# Substitution Analysis of a Three-Helix Minibinder Against a Putative Zinc- or Iron-Chelating Protein

## Target surface and starting interface

The surface covered by the binder was largely greasy. Target Leu81, Met84, Ala85, Tyr88 and Met89 formed one patch, and Val148, His151 and Thr152 lined another. A loop running from Met197 to Pro200 bordered them, and the acidic residues Glu96 and Glu145 lay towards the edges. The target was a putative zinc- or iron-chelating protein from Desulfobotulus, and the binder was a 64-residue minibinder. All structures and binding outcomes described here were computed; none was measured.

Target sequence: MTSHPALPALAELYALQEKTFHDFHSACAPGCALCCTRNVIITSLEAEYILSHINTETAEKISAAAKTDPALPRLHPSLSLNSMAALYMDGKNPPEDEADPSWWPCPLLDTSNKKCTVYTHRPMACRCMISKTRCDTSDAAEMEEVQVVLHTLFLQATEHLDAEGRSGNLLDLLMETSFPGSMNSSMPQNRKIPMLMIPPAFQQKLRPTLEEIHRIFNIASKK

Starting binder sequence: MTDEEVSARVREIYAAWPPEARARYPLPTAEFVNKFLVRVWRTLGHGPARRVSEEKLFRILAGP

Here is the predicted structure of the unmutated complex.
Amino acid sequence: MTSHPALPALAELYALQEKTFHDFHSACAPGCALCCTRNVIITSLEAEYILSHINTETAEKISAAAKTDPALPRLHPSLSLNSMAALYMDGKNPPEDEADPSWWPCPLLDTSNKKCTVYTHRPMACRCMISKTRCDTSDAAEMEEVQVVLHTLFLQATEHLDAEGRSGNLLDLLMETSFPGSMNSSMPQNRKIPMLMIPPAFQQKLRPTLEEIHRIFNIASKK
Amino acid sequence: MTDEEVSARVREIYAAWPPEARARYPLPTAEFVNKFLVRVWRTLGHGPARRVSEEKLFRILAGP
């Protein structure tokens, strides 16, 4: 199987995210797993990235989770993030998707030690989810305002790299990528960024980051 | 908060912007950017109990 040509660009985007988020204060640490729910959305490109870095034991754990309870409650997005952005730009209100924080744990979480079994290769949504305070002592993550905007920006960019692929629940996409045709294929199609959803207060501040993201997109467009 | 409630709140905030800011950033853009941000943060892996509050998201909009 030939590796996806956008995987090097995805790795660059992950490196840029790590650099950009480096100086944010974080109370998050390995063993903190409150956000490791079944509400994680990934792209098919990210599913390929994860699968290229896991061992047989982890792959069997994912397969077992899918077989044990195929109706296990989890977030099923009706639209990709950039498709949702395009609908809002067109004056439409996308349907709401059901998500529940009690849908826990993520199938990739090792509940015995509360560590993610793919931490170093975790998807963009998980990479950007950091909190200034411990979530177990409060009802919500505490984030700097610029962090909120950056999180969304990096998600839009990740989908853009995978414009020909799909978005979906982490379990569904890992299974579909491993075994094409094995899952109900209602997962939405990705698309390129219709507009970056940046509030005006952050446009100038984020320009250097946007320039780096654009450079990374140029890497993906070259063979 | 519903998409309509977000739009109403954005219109209130936007009306207080200086004219130069309004010329550079149209009201329809402010509305859909904020609907998008609120929707994404309600669904990103945490549910209501672990998300940035909607009030914090509106502070992001407080404008120039």

In the starting model, the long central helix of the binder supplied most of the contacts. Its Phe36 sat among target Leu81, Met84, Ala85, Tyr88, Thr152, Gln156 and Met197, while Trp41 covered Met129, Met143, Val148 and His151. Around this core, binder Asp3 hydrogen-bonded to target Tyr88, Tyr25 to the backbone of Ile198, and Lys35 to Asn93. Binder Arg42 and Arg59 formed salt bridges with target Glu96 and Glu145. Each mutant below was compared with the incumbent, the best design up to that point.

## Arg50Lys + Val52Ile

With Arg50Lys + Val52Ile, the binder was predicted to bind the target just as before, and the incumbent was kept. Both positions lay in the loop after the central helix. Arg50 had only grazed target Ala140 and Ala141, and Lys50 made no steady contact. Ile52 kept the slight touch of Val52 on Met143 and Val148. The small change probably reflected how little either original side chain had contributed.

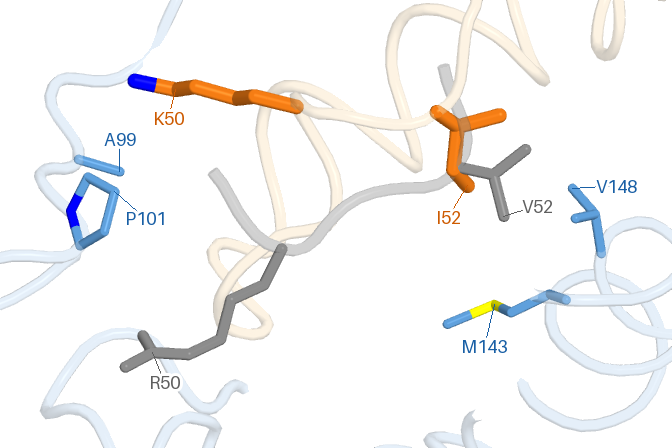
Close-up of Arg50Lys + Val52Ile, with the old side chains in gray, the new ones in orange and target residues Ala99, Pro101, Met143 and Val148 in blue. Dashes in these pictures mark polar contacts in a single prediction; the text counts only contacts that most of the models share.

## Trp17Ala + Ala49Asp

The Trp17Ala + Ala49Asp mutant was predicted to bind as strongly as the incumbent, which was retained. Trp17, in a loop, had rested on target Pro200, and Ala17 was too small to keep that contact. At position 49, a backbone-to-backbone hydrogen bond with target Ala140 disappeared, and Asp49 found no steady partner. The contacts alone did not explain why these losses carried no predicted cost.

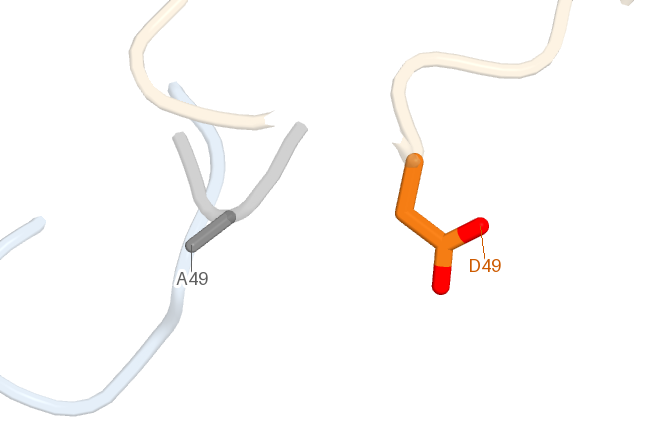
Close-up of Ala49Asp, where no target residue is close enough to be drawn.

## Asp3Ile + Arg42Tyr

For Asp3Ile + Arg42Tyr, predicted binding was greatly weakened relative to the incumbent, and neither substitution was carried forward. Asp3, on the first helix, had hydrogen-bonded to target Tyr88 and touched Asn93; Arg42, on the central helix, had paired with target Glu96. The model gave no reliable placement for the mutant, so its new contacts could not be read. Isoleucine cannot replace the side-chain hydrogen bond, nor tyrosine the positive charge, which may have contributed.

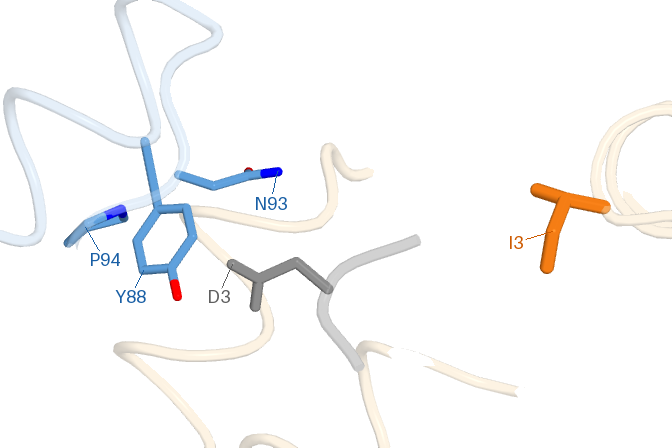
Close-up of Asp3Ile, with the variant laid onto the earlier design's pose, near target residues Tyr88, Asn93 and Pro94.

## Glu4Phe + Leu37Tyr

With Glu4Phe + Leu37Tyr, the binder was expected to bind the target far less avidly, so the incumbent stood. Glu4 had only brushed target Asn93, and Phe4 made no steady contact. On the central helix, Leu37 had covered Thr152 and Pro199. Tyr37 reached these and also Val148 and Met197, with a hydrogen bond to the Met197 backbone. The whole pose shifted, however, and Asp3 lost target Tyr88. The bulkier tyrosine may have forced that shift, although the two substitutions were not separated.

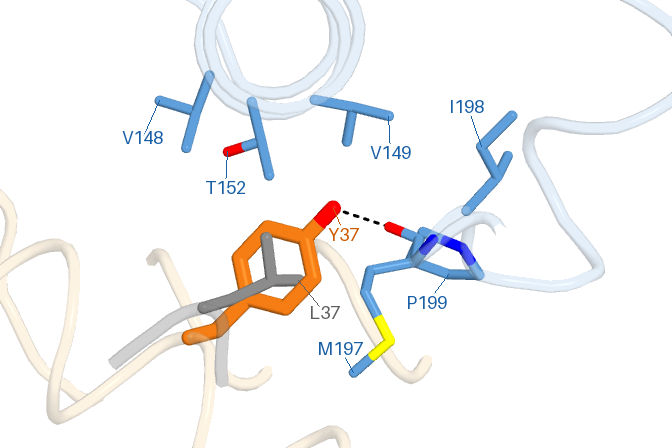
Close-up of Leu37Tyr near target residues Val148, Val149, Thr152, Met197, Ile198 and Pro199.

## Phe36Trp + Leu61Asp

The Phe36Trp + Leu61Asp mutant was predicted to bind much more weakly than the incumbent, which remained in place. Phe36 had been the most enclosed side chain on the central helix, surrounded by seven target residues from Leu81 to Met197. Leu61, on the last helix, had no steady target contact. The mutant's pose was too uncertain to interpret. One plausible reason is that the larger tryptophan did not fit where phenylalanine had, but Leu61Asp could also have contributed.

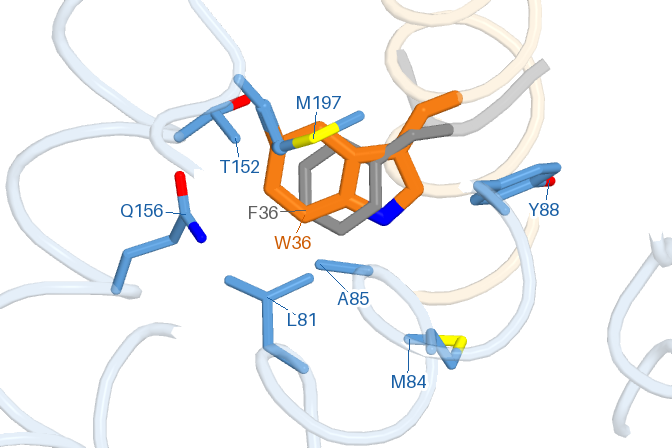
Close-up of Phe36Trp near target residues Leu81, Met84, Ala85, Tyr88, Thr152, Gln156 and Met197.

## Glu4Lys + Lys35Glu

For Glu4Lys + Lys35Glu, predicted binding fell far below that of the incumbent, and both substitutions were dropped. Lys35, on the central helix, had lain against target Tyr88 and hydrogen-bonded to Asn93, whereas Glu4 had only a passing contact with Asn93. No dependable pose was obtained for the mutant. The charge reversal at position 35 may have disturbed this polar corner, but the pair alone could not show which substitution mattered.

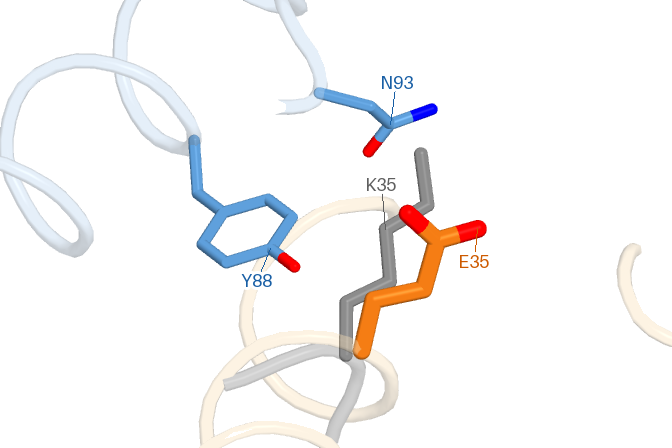
Close-up of Lys35Glu near target residues Tyr88 and Asn93.

## Glu4Lys + Arg51Lys

With Glu4Lys + Arg51Lys, the binder was modelled to bind the target about as well as before, and the incumbent was unchanged. Lys4 made no steady contact. In the loop, Arg51 had skimmed target Asp139, Ala140 and Ala141, while Lys51 settled against Ala140. Lysine preserved the positive charge, which may be why position 51 tolerated it. Because Glu4Lys was tolerated here, the loss in the previous mutant pointed more towards Lys35Glu, without proving it.

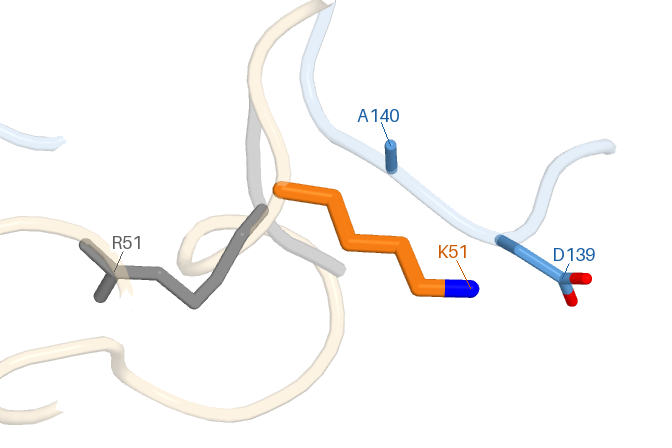
Close-up of Arg51Lys near target residues Asp139 and Ala140.

## Thr29Val + Phe32Ala

The Thr29Val + Phe32Ala mutant was predicted to bind more strongly than the incumbent and replaced it, so both substitutions were carried forward. They lay near the start of the central helix. Thr29 had only lightly met target Met195, whereas Val29 rested on Met89. Phe32 had covered Tyr88, Met89, Met195 and Met197, and Ala32 kept only Tyr88 and Met89. Valine's nonpolar side chain plausibly suited Met89 better than threonine did, but the separate contributions remained unknown.

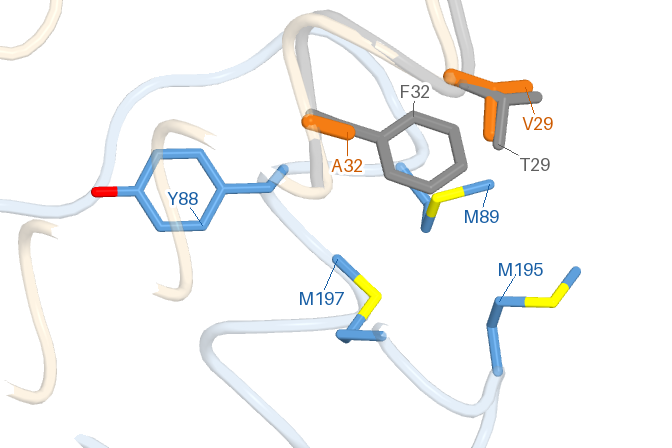
Close-up of Thr29Val + Phe32Ala near target residues Tyr88, Met89, Met195 and Met197.

## Arg39Tyr + Trp41Ile

For Arg39Tyr + Trp41Ile, predicted binding was essentially unchanged relative to the incumbent, which was kept. Arg39 had hydrogen-bonded to target Tyr88 and to the backbone of Pro94 and Pro95. Tyr39 instead hydrogen-bonded to Asp97 and lay against Leu81 and Met84. Trp41 had spanned several residues, but the smaller Ile41 kept only Val148. The new polar contact at Asp97 may have offset some of what was lost.

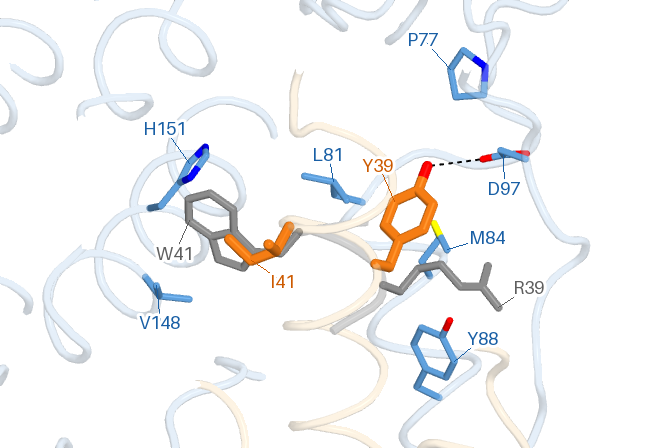
Close-up of Arg39Tyr + Trp41Ile near target residues Pro77, Leu81, Met84, Tyr88, Asp97, Val148 and His151.

## Pro48Arg + Gly63Glu

With Pro48Arg + Gly63Glu, the binder was predicted to bind the target more avidly, and both substitutions entered the new incumbent. Pro48, at the end of the central helix, had touched target Cys35 and Ala141. Arg48 hydrogen-bonded to the Cys35 backbone and contacted Cys35, Asn39, Val40 and Met129. Near the binder's tail, Glu63 only skimmed Pro200 and Ala201. The longer, polar arginine was a likely source of the gain, but the pair was not separated.

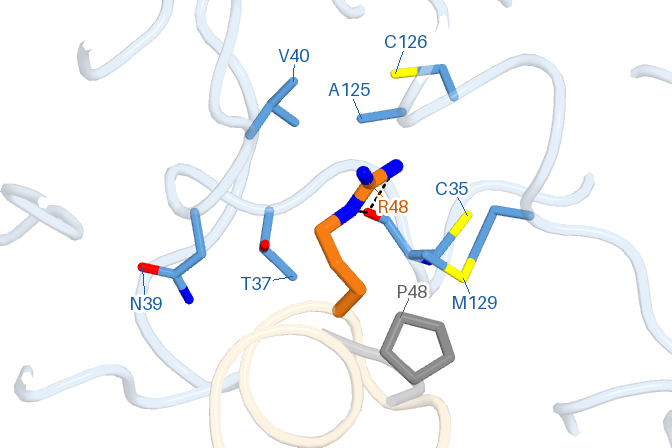
Close-up of Pro48Arg near target residues Cys35, Thr37, Asn39, Val40, Ala125, Cys126 and Met129.

## Asp3Leu + Tyr25Leu

The Asp3Leu + Tyr25Leu mutant was predicted to bind far more weakly than the incumbent, and neither substitution was kept. Leu3 still touched target Asn93 but gave up Tyr88. Leu25, in the loop before the central helix, still rested on Pro200 but lost the hydrogen bond to the Ile198 backbone. Leucine's side chain cannot form hydrogen bonds, so the loss of two polar anchors may explain the result, though not how much each mattered.

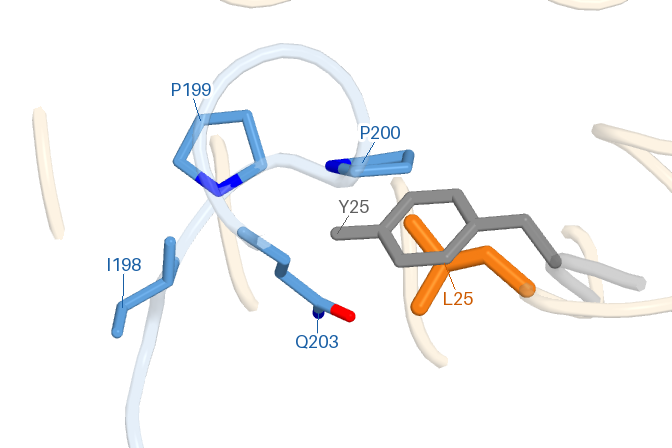
Close-up of Tyr25Leu near target residues Ile198, Pro199, Pro200 and Gln203.

## Ala30Leu + Leu44Gln

For Ala30Leu + Leu44Gln, predicted binding was level with that of the incumbent, which stayed. Both positions were on the central helix. Ala30 had made no steady contact, and Leu30 reached target Pro200. Leu44 had lightly touched Ile41 and Leu75, while Gln44 made similarly light contacts with a wider set, including Asn39 and His151. Neither position had been a strong anchor, which may be why the change had little effect.

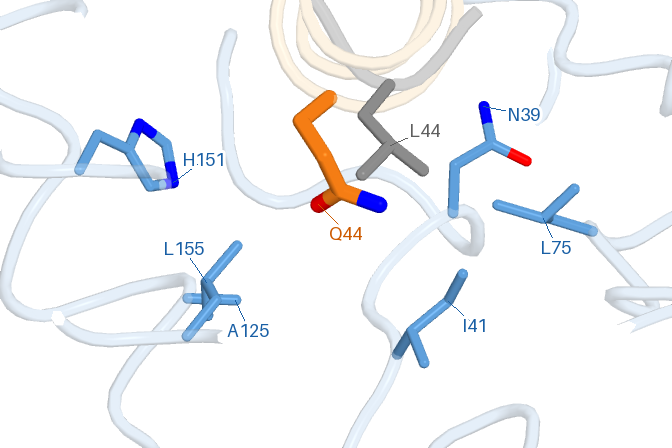
Close-up of Leu44Gln near target residues Asn39, Ile41, Leu75, Ala125, His151 and Leu155.

## Asp3Arg + Trp41Pro

With Asp3Arg + Trp41Pro, the binder was expected to bind the target much less avidly, and the incumbent held. Arg3 hydrogen-bonded to the target's Pro94 backbone and touched Asn93, but lost Tyr88. Trp41 had covered Met143, Val148 and His151, whereas Pro41 had no steady contact. Proline generally disrupts helices, and this one fell within the central helix, making it a plausible cause. Asp3Arg could not be excluded.

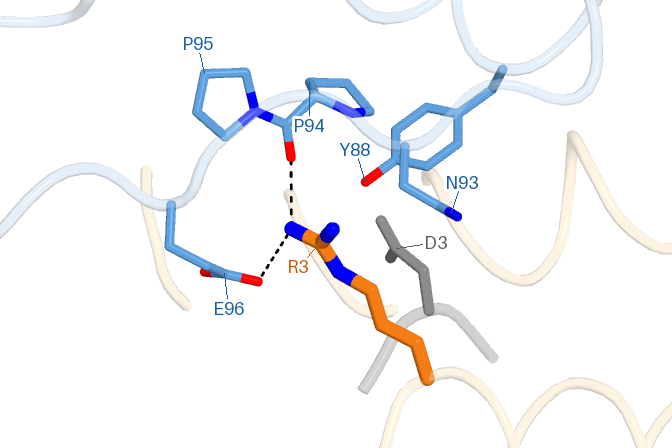
Close-up of Asp3Arg near target residues Tyr88, Asn93, Pro94, Pro95 and Glu96.

## Arg39Leu + Arg50Lys

The Arg39Leu + Arg50Lys mutant was predicted to bind as strongly as the incumbent, which was retained. Leu39 kept contact with target Tyr88 but lost every hydrogen bond made by Arg39. Lys50 still covered Cys35, Met129, Cys135 and Ala141, and added Ile130 and Met143. Asp3 also lost its contacts with Tyr88 and Asn93. Lysine's retained charge and broad contact may have helped to compensate.

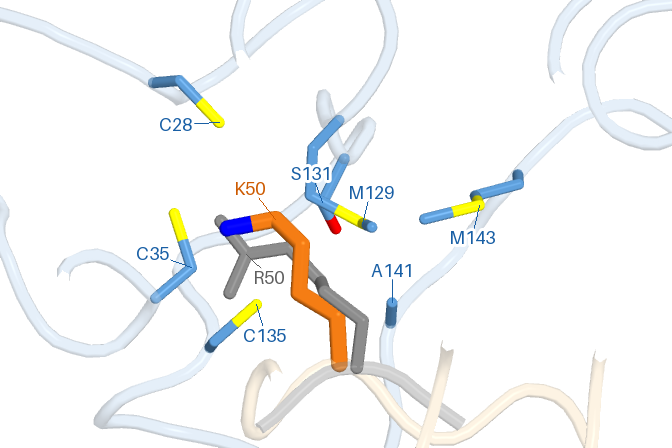
Close-up of Arg50Lys near target residues Cys28, Cys35, Met129, Ser131, Cys135, Ala141 and Met143.

## Arg39Phe + Arg50Tyr

For Arg39Phe + Arg50Tyr, predicted binding was weakened relative to the incumbent, and both substitutions were discarded. Phe39, like Leu39 before it, contacted only target Tyr88. Tyr50 touched Met129, Ala141 and Met143 but left Cys35 and Cys135. Since Leu39 had been tolerated with Lys50, the uncharged Tyr50 was the likelier problem, although Phe39 was never tested apart from it.

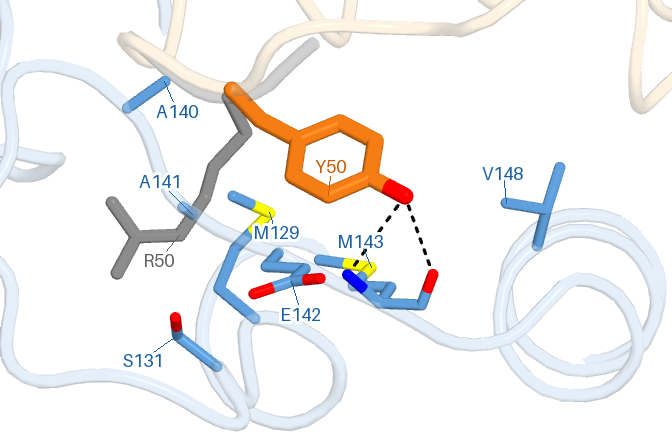
Close-up of Arg50Tyr near target residues Met129, Ser131, Ala140, Ala141, Glu142, Met143 and Val148.

## Val33Met + Arg51Ile

With Val33Met + Arg51Ile, the binder was predicted to bind the target less avidly, and the incumbent was unchanged. On the central helix, Met33 kept target Met197 but exchanged Pro199 for Ile198. In the loop, Arg51 had formed a salt bridge with Asp139 and a backbone hydrogen bond with Ala141. Ile51 lay against Glu145 and Val148 instead, and the pose shifted. Losing the positive charge opposite Asp139 was a reasonable explanation, with Val33Met a possible contributor.

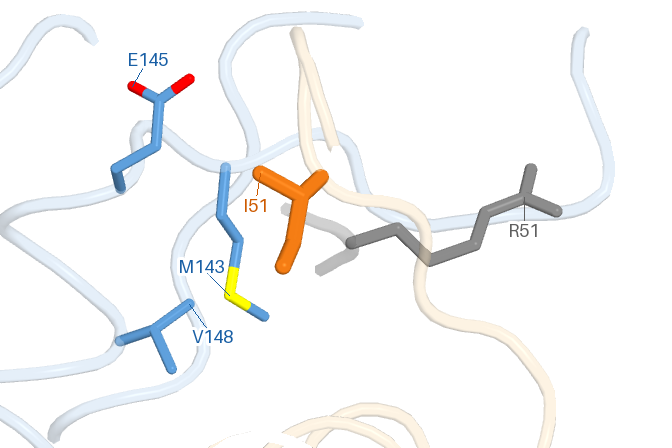
Close-up of Arg51Ile, with the old binder laid onto the new pose, near target residues Met143, Glu145 and Val148.

## Ala32Arg + Ala49Leu

The Ala32Arg + Ala49Leu mutant was predicted to bind far more weakly than the incumbent, so neither substitution was adopted. Arg32 still touched target Tyr88 and Met89 and gained a hydrogen bond to the Met89 backbone. Leu49 kept Leu34 and added Pro101. Elsewhere, Asp3 lost Tyr88 and Lys35 lost its hydrogen bond to Asn93. A large, charged side chain may have suited the greasy patch at position 32 poorly, despite its added contact.

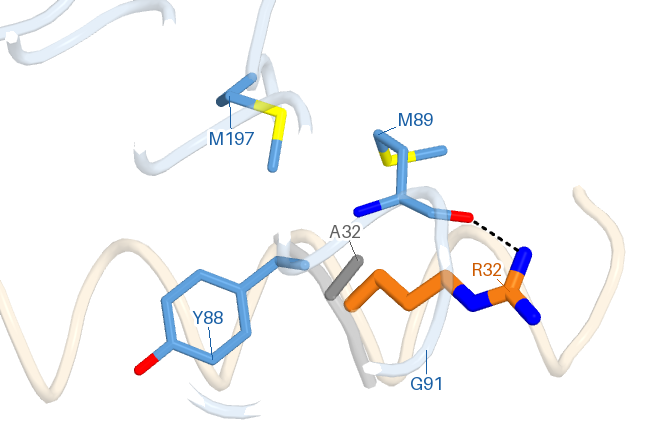
Close-up of Ala32Arg near target residues Tyr88, Met89, Gly91 and Met197.

## Final design

The overall best design carried Thr29Val + Phe32Ala + Pro48Arg + Gly63Glu and was predicted to bind far more strongly than the starting binder.

Final binder sequence: MTDEEVSARVREIYAAWPPEARARYPLPVAEAVNKFLVRVWRTLGHGRARRVSEEKLFRILAEP

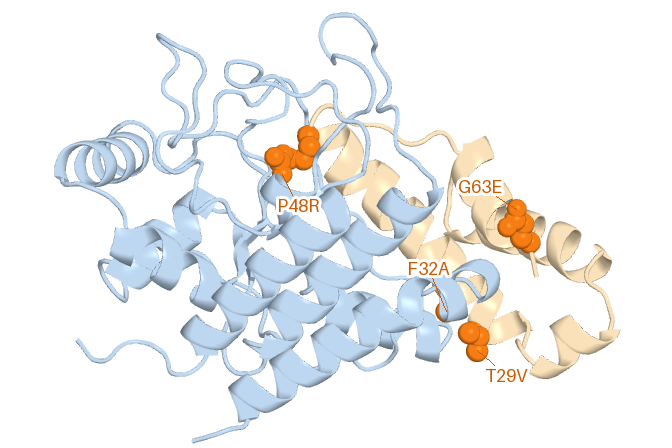
The whole final complex, with the target in pale blue, the binder in pale orange and the side chains that differ from the start shown as orange spheres.

## What this target wants from a binder

The predictions favored a nonpolar central helix with polar contacts around it. Phe36 filled the core between target Leu81 and Met197, and keeping it was the safer choice. Leu37 was best left alone, because the mutant carrying tyrosine there shifted and weakened. Small Ala32 and nonpolar Val29 appeared together in an improved design, while the mutant with Arg32 fared far worse. At position 41, isoleucine was tolerated in one pair, but proline should be avoided.

Around the core, the predictions favored Tyr25 for the Ile198 backbone, Lys35 for Asn93 and Arg48 for the Cys35 backbone. Positive side chains suited positions 50 and 51: lysine was tolerated at both, whereas the pairs containing Tyr50 or Ile51 were weaker. Asp3 deserved caution, as all three mutants replacing it were much weaker, yet each carried a second substitution, and one equally ranked mutant lost Asp3's contacts altogether. Arg39 was more replaceable than its many contacts suggested. Since every mutant combined two substitutions, these preferences remain inferences about positions, not isolated effects.